The target is a glutathione S-transferase from an unclassified Pseudomonas, and the sequence shown may be just one domain of it. Its binding site is a mostly helical surface of aliphatic and aromatic side chains, along with several charged ones.

Target sequence: MKNVARDYAFIEHQLQAMPLTETYTIVHPVLLVFWLWGKWINLDMNGEYPVWAQTIRLVVERPAVRRALATEGIDLSLFA

The starting design is a minibinder of 78 residues: MNKKIEKLLELLAKIFVENEDEILKSSKKVSKSDEERKEEVEQYIEWAKKFKKGEIDEDEFIKLLLRIGKKIYKKIKS

A model of the two together, with the target as the first chain:
Amino acid sequence: MKNVARDYAFIEHQLQAMPLTETYTIVHPVLLVFWLWGKWINLDMNGEYPVWAQTIRLVVERPAVRRALATEGIDLSLFA
Amino acid sequence: MNKKIEKLLELLAKIFVENEDEILKSSKKVSKSDEERKEEVEQYIEWAKKFKKGEIDEDEFIKLLLRIGKKIYKKIKS
């Protein structure tokens, strides 16, 4: 679990160095799912990883993303 | 797709698989072999390539990724 938090902090650092908040790329779906995985293992994803959280909030507004989340039964309140 | 995005994708896939394995080990569940981890990384990259080429669409790609995460979450809770 400590290595997971370290790796998540590393991902956050990469997003600070290369912001993805105004584009949509093949990594954005991956970033969304890793963020959700962090929530599922009880990490403070909104508090500890703000750039990551900002990045995926724009992703979840996409209709195709919302459809996928609904199909898999994932509550959008997790992103609030 | 530029090379920086492709490098980030590879990095994310490796981190995801390594974190998955660490979580399974810490919960005393069955951990994956090196070969299984390599196959899983290759699977993520394959799905991303299909998405880039238009062979699978956005919501299908996300559903494939979510199903892996849900399997891990279910194992942790059990």

The binder's first helix lies against target residues including I11, V27 and F34, while its third runs across target P29, V33 and W40 and the stretch from R62 to I74. All structures and binding outcomes here are computational predictions, with no experimental measurement behind them. Each mutant is compared with the parent, meaning the best design so far, and mutated positions always belong to the binder.

## Mutant 1: position 58

With E to K at position 58, predicted affinity falls sharply. The parent's glutamate, in the third helix, forms a salt bridge with target R62, hydrogen-bonds to target Y24 and rests against A64 and V65. Lysine would bring a positive charge up to that arginine, which may be why no reliable bound structure emerges.

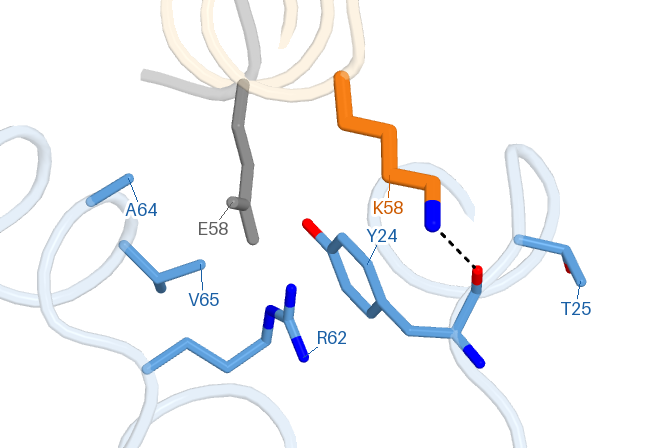
E to K at position 58 near target Y24, R62, A64 and V65, with the old side chain gray, the new one orange and target residues blue. Dashes in these pictures mark polar contacts in a single prediction; the text counts only contacts that most of the models share.

## Mutant 2: position 58

E to R at position 58 also sends predicted affinity far down. Arginine is a good hydrogen-bond donor, but it cannot replace the negative charge that pairs with target R62. The binder's placement again becomes too uncertain to describe new contacts.

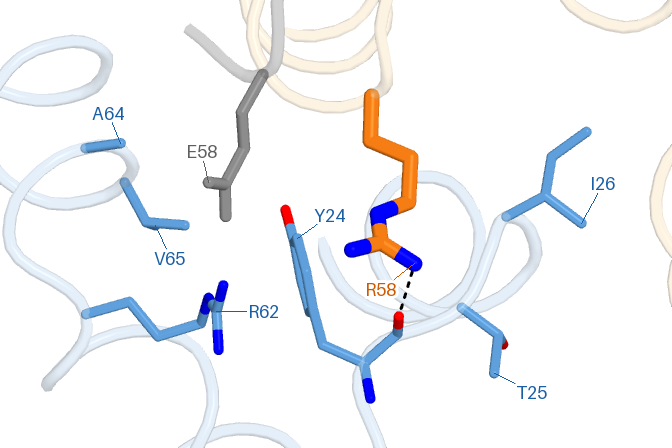
E to R at position 58, beside target Y24, R62, A64 and V65.

## Mutant 3: position 20

Changing E to S at position 20 leaves predicted affinity about level. This first-helix glutamate only grazes target W37, whereas serine sits against it, and binder I23 picks up target M1. The added contacts bring no evident benefit, and the parent stays.

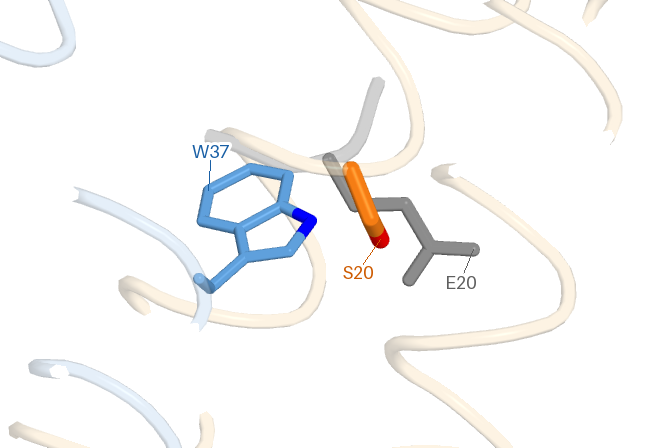
E to S at position 20, next to target W37.

## Mutant 4: position 12

After L to M at position 12, predicted affinity holds steady. Leucine reaches from the first helix into a hydrophobic patch of target I11, V27, V30, L31 and F34. Methionine keeps all but V27, while binder I5 gains target M18 and binder F51 gains target P29. The patch seems to accept either nonpolar side chain, and leucine is retained.

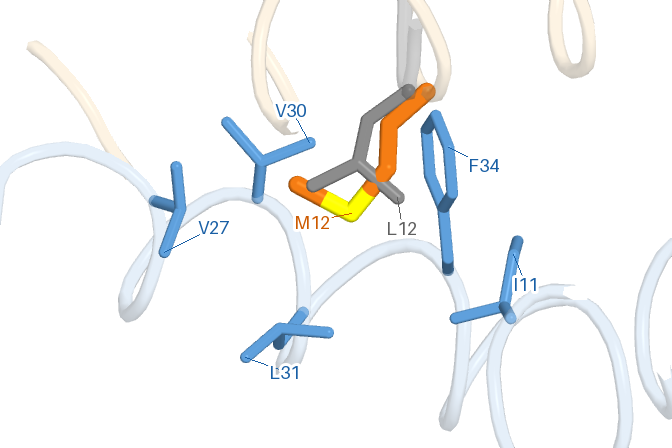
L to M at position 12, among target I11, V27, V30, L31 and F34.

## Mutant 5: position 20

E to L at position 20 lowers predicted affinity. Leucine lies against target W37, which glutamate hardly reaches, and binder Y44 gains target V30. Serine also meets that tryptophan and carries no penalty, so the contacts do not explain the drop.

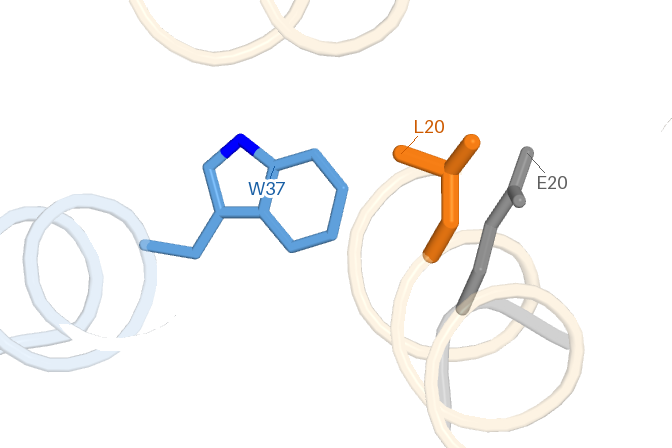
E to L at position 20, with target W37.

## Mutant 6: position 59

With D to E at position 59, predicted affinity rises, and this mutant becomes the parent. The third-helix aspartate already forms a salt bridge with target R67. Glutamate preserves it and also packs against target R67 and A68, while binder I23 gains target M1. The extra methylene probably lets one side chain supply both charge pairing and close packing.

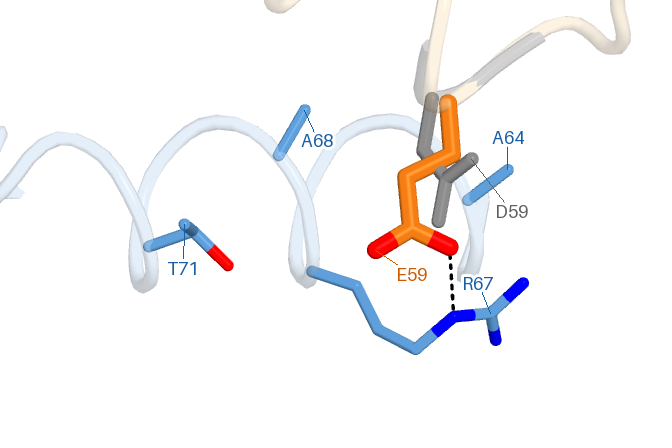
D to E at position 59, near target A64, R67, A68 and T71.

## Mutant 7: position 22

E to S at position 22 makes little difference to predicted affinity and is not kept. The first-helix glutamate hydrogen-bonds to the backbone of target M1 and leans on N3, while serine merely brushes N3. These contacts at the very start of the target chain appear to contribute little.

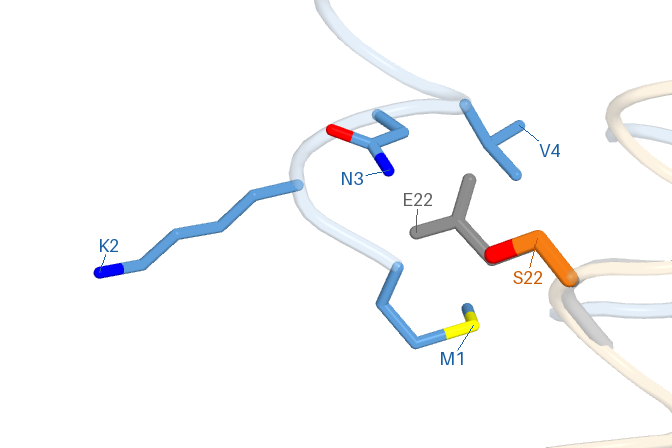
E to S at position 22, beside target M1, K2, N3 and V4.

## Mutant 8: position 59

E to R at position 59 brings a steep fall in predicted affinity. Arginine still touches target A68 but gives up both the salt bridge and the packing with target R67. Among other shifts, binder E58 stops packing against target R62. Repulsion from R67 is a likely cause, and it may unsettle the neighboring glutamate too.

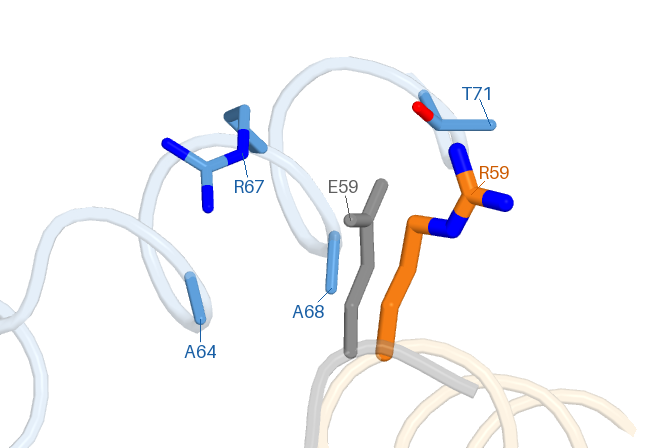
E to R at position 59, with target A64, R67, A68 and T71.

## Mutant 9: position 58

On changing E to V at position 58, predicted affinity falls a long way. Valine can make neither the salt bridge to target R62 nor the hydrogen bond to target Y24, and the complex is no longer modelled with confidence. Since valine is neutral, repulsion alone seems insufficient to explain this position's sensitivity.

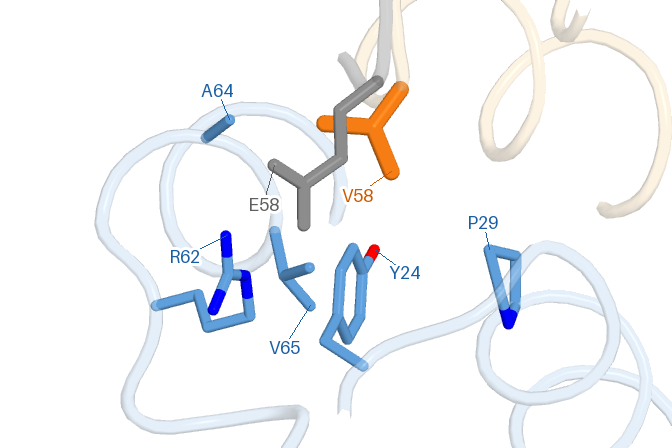
E to V at position 58, near target Y24, P29, R62, A64 and V65.

## Mutant 10: position 58

E to H at position 58 cuts predicted affinity heavily, again leaving no trustworthy bound structure. Histidine can form hydrogen bonds but offers target R62 no negative charge. Taken with lysine, arginine and valine, it suggests that the site beside target Y24 and R62 needs the carboxylate itself.

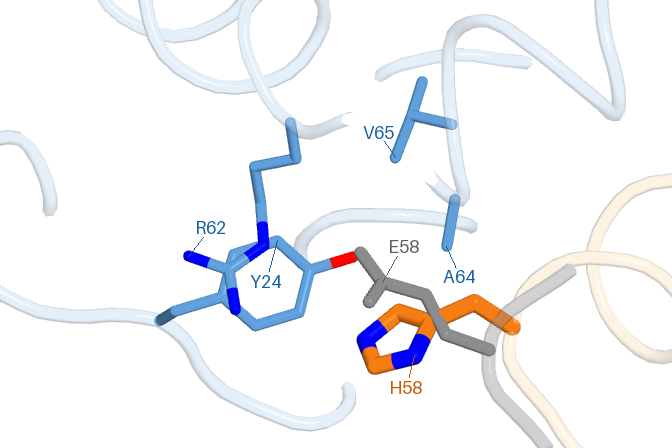
E to H at position 58, beside target Y24, R62, A64 and V65.

## Mutant 11: position 20

After E to D at position 20, predicted affinity falls. In the current parent, glutamate rests on target W37, and aspartate does too, although binder I23 loses target M1. Aspartate's weaker preference for helices might matter, but that would not explain why serine is tolerated and leucine is not, so the cause remains open.

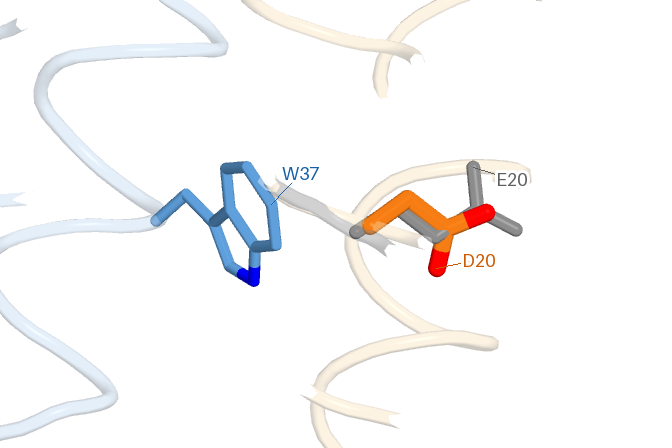
E to D at position 20, next to target W37.

## Mutant 12: position 66

L to W at position 66 leaves predicted affinity essentially unchanged, so leucine stays. In the third helix, tryptophan keeps target E72 and I74 but exchanges V33 and L69 for L36 and W40. Elsewhere, binder F51 and F61 gain contacts while L9 and N19 lose some. The larger ring seems to redistribute packing without improving it.

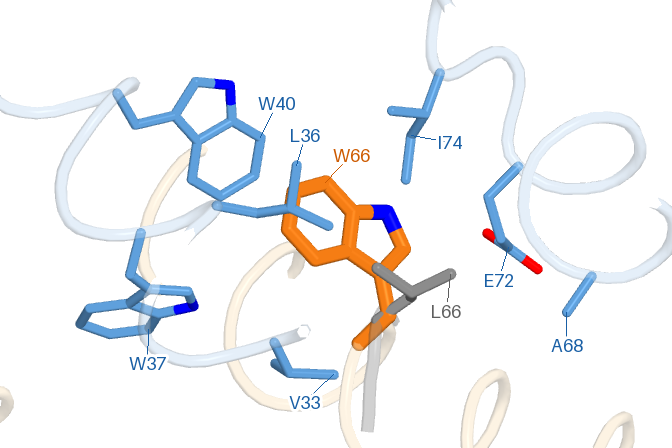
L to W at position 66, among target V33, L36, W40, E72 and I74.

## Mutant 13: position 16

With F to Y at position 16, predicted affinity drops. The first-helix phenylalanine meets two target aromatics, F34 and W37, but tyrosine keeps only F34, and binder I5 loses target I26. The added hydroxyl may be hard to accommodate in such nonpolar surroundings.

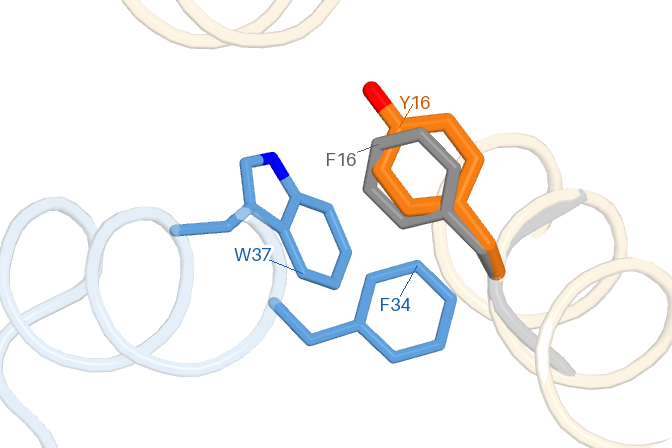
F to Y at position 16, with target F34 and W37.

## Mutant 14: position 61

F to R at position 61 makes predicted affinity plunge. The parent's ring extends from the third helix onto target P29, a common pairing of aromatic and proline rings. With arginine, the binder cannot be placed reliably, plausibly because a charge now faces a nonpolar surface.

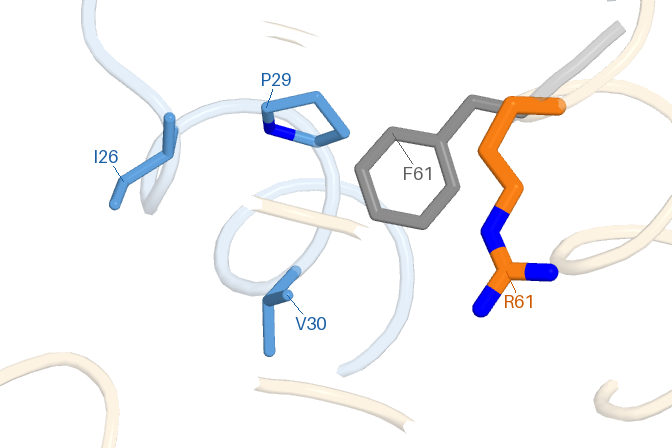
F to R at position 61, near target I26, P29 and V30.

## Mutant 15: position 59

Following E to G at position 59, predicted affinity falls. Glycine loses the salt bridge to target R67 and scarcely reaches A64 and A68, while several first-helix contacts rearrange. It may also loosen its own helix. The penalty is milder than with arginine, as expected if removing an attraction costs less than turning it into repulsion.

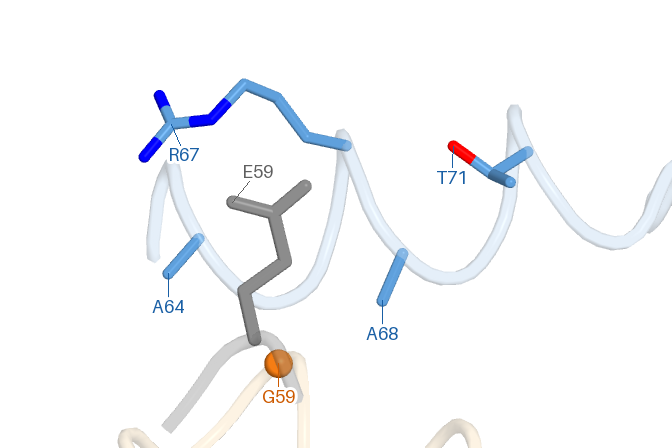
E to G at position 59, beside target A64, R67, A68 and T71.

## Mutant 16: position 65

L to F at position 65 reduces predicted affinity. This third-helix leucine spans target P29, V30 and V33, whereas phenylalanine reaches only V33. Binder I15 gains target F10, and binder I23 loses target V4. A flat, rigid ring probably fits this spot less well than a branched chain.

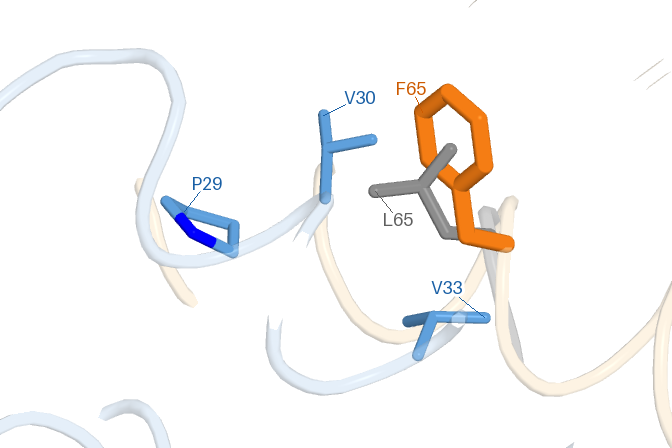
L to F at position 65, with target P29, V30 and V33.

## Mutant 17: position 69

G to A at position 69 raises predicted affinity, and the mutation is carried forward alongside E59. Glycine lies just within reach of target W37 and W40. Alanine adds only a faint touch on target V33, and binder N19 loses target W37, so contacts explain little. Alanine favors helices far more than glycine does and may steady the third helix.

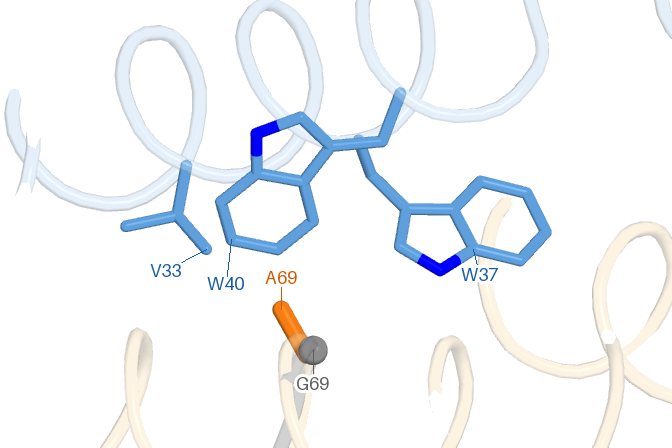
G to A at position 69, near target V33, W37 and W40.

## Mutant 18: position 73

With Y to R at position 73, predicted affinity barely moves, and tyrosine remains. Both side chains lie against target W40 from late in the third helix. Arginine's flat, charged end can sit favorably on a tryptophan, which may let it stand in for the ring.

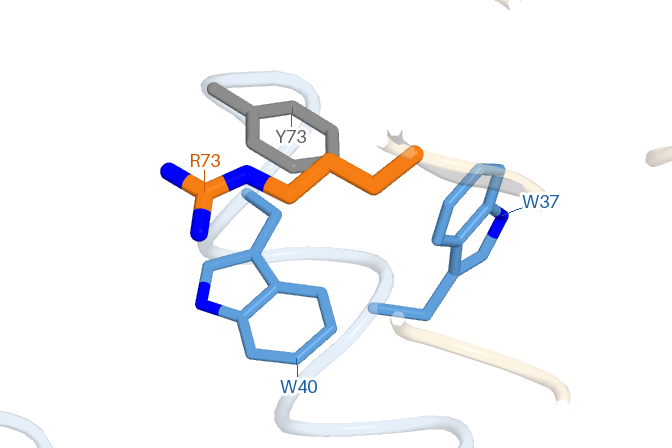
Y to R at position 73, beside target W37 and W40.

## Mutant 19: position 15

After I to L at position 15, predicted affinity rises, and the mutation is kept. Leucine retains this first-helix position's contacts with target D7 and I11 and adds F34. Nearby, binder F16, N19 and E20 gain target V33, F34 and W37 respectively, while binder I23 loses W37. Moving the side chain's branch away from the backbone may help the helix settle against the aromatic patch.

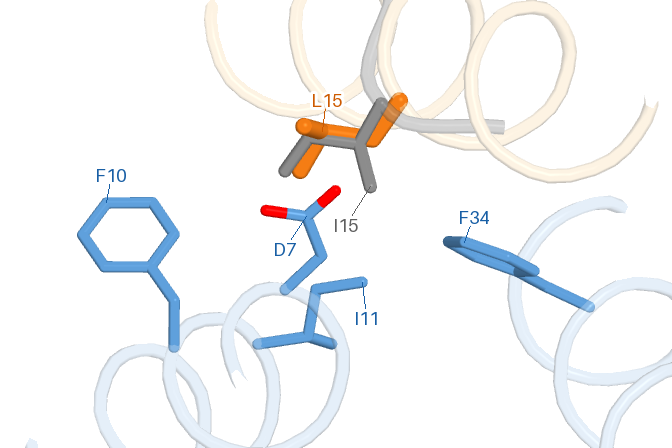
I to L at position 15, among target D7, F10, I11 and F34.

## The resulting design

The best design combines D to E at position 59, G to A at position 69 and I to L at position 15. Its predicted affinity is far above that of the start, and its interface is modelled with confidence.

Final sequence: MNKKIEKLLELLAKLFVENEDEILKSSKKVSKSDEERKEEVEQYIEWAKKFKKGEIDEEEFIKLLLRIAKKIYKKIKS

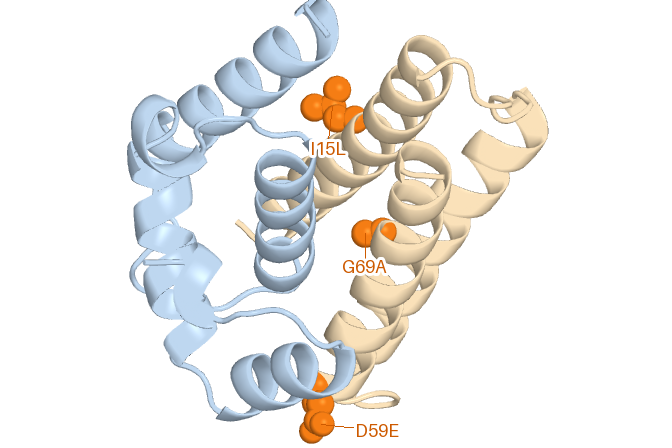
The whole final complex, with the target pale blue, the binder pale orange and the side chains that differ from the start as orange spheres.

## What this target wants

The predictions favor glutamates at binder positions 58 and 59, the first engaging target Y24 and R62 and the second pairing with target R67. They also favor nonpolar side chains of a fitting shape. In the first helix, that means leucine or methionine at 12, leucine at 15 and phenylalanine at 16, all around target F34. In the third, it means phenylalanine at 61 on target P29, leucine at 65 across target P29, V30 and V33, and alanine at 69 beside target W40.

Binder positions 22, 66 and 73 tolerate the substitutions tried, and position 20 accepts serine but fares worse with leucine or aspartate. The predictions argue most strongly against replacing the binder's E58 or putting a positive charge at 59 or 61. They also disfavor glycine at 59, tyrosine at 16 and phenylalanine at 65.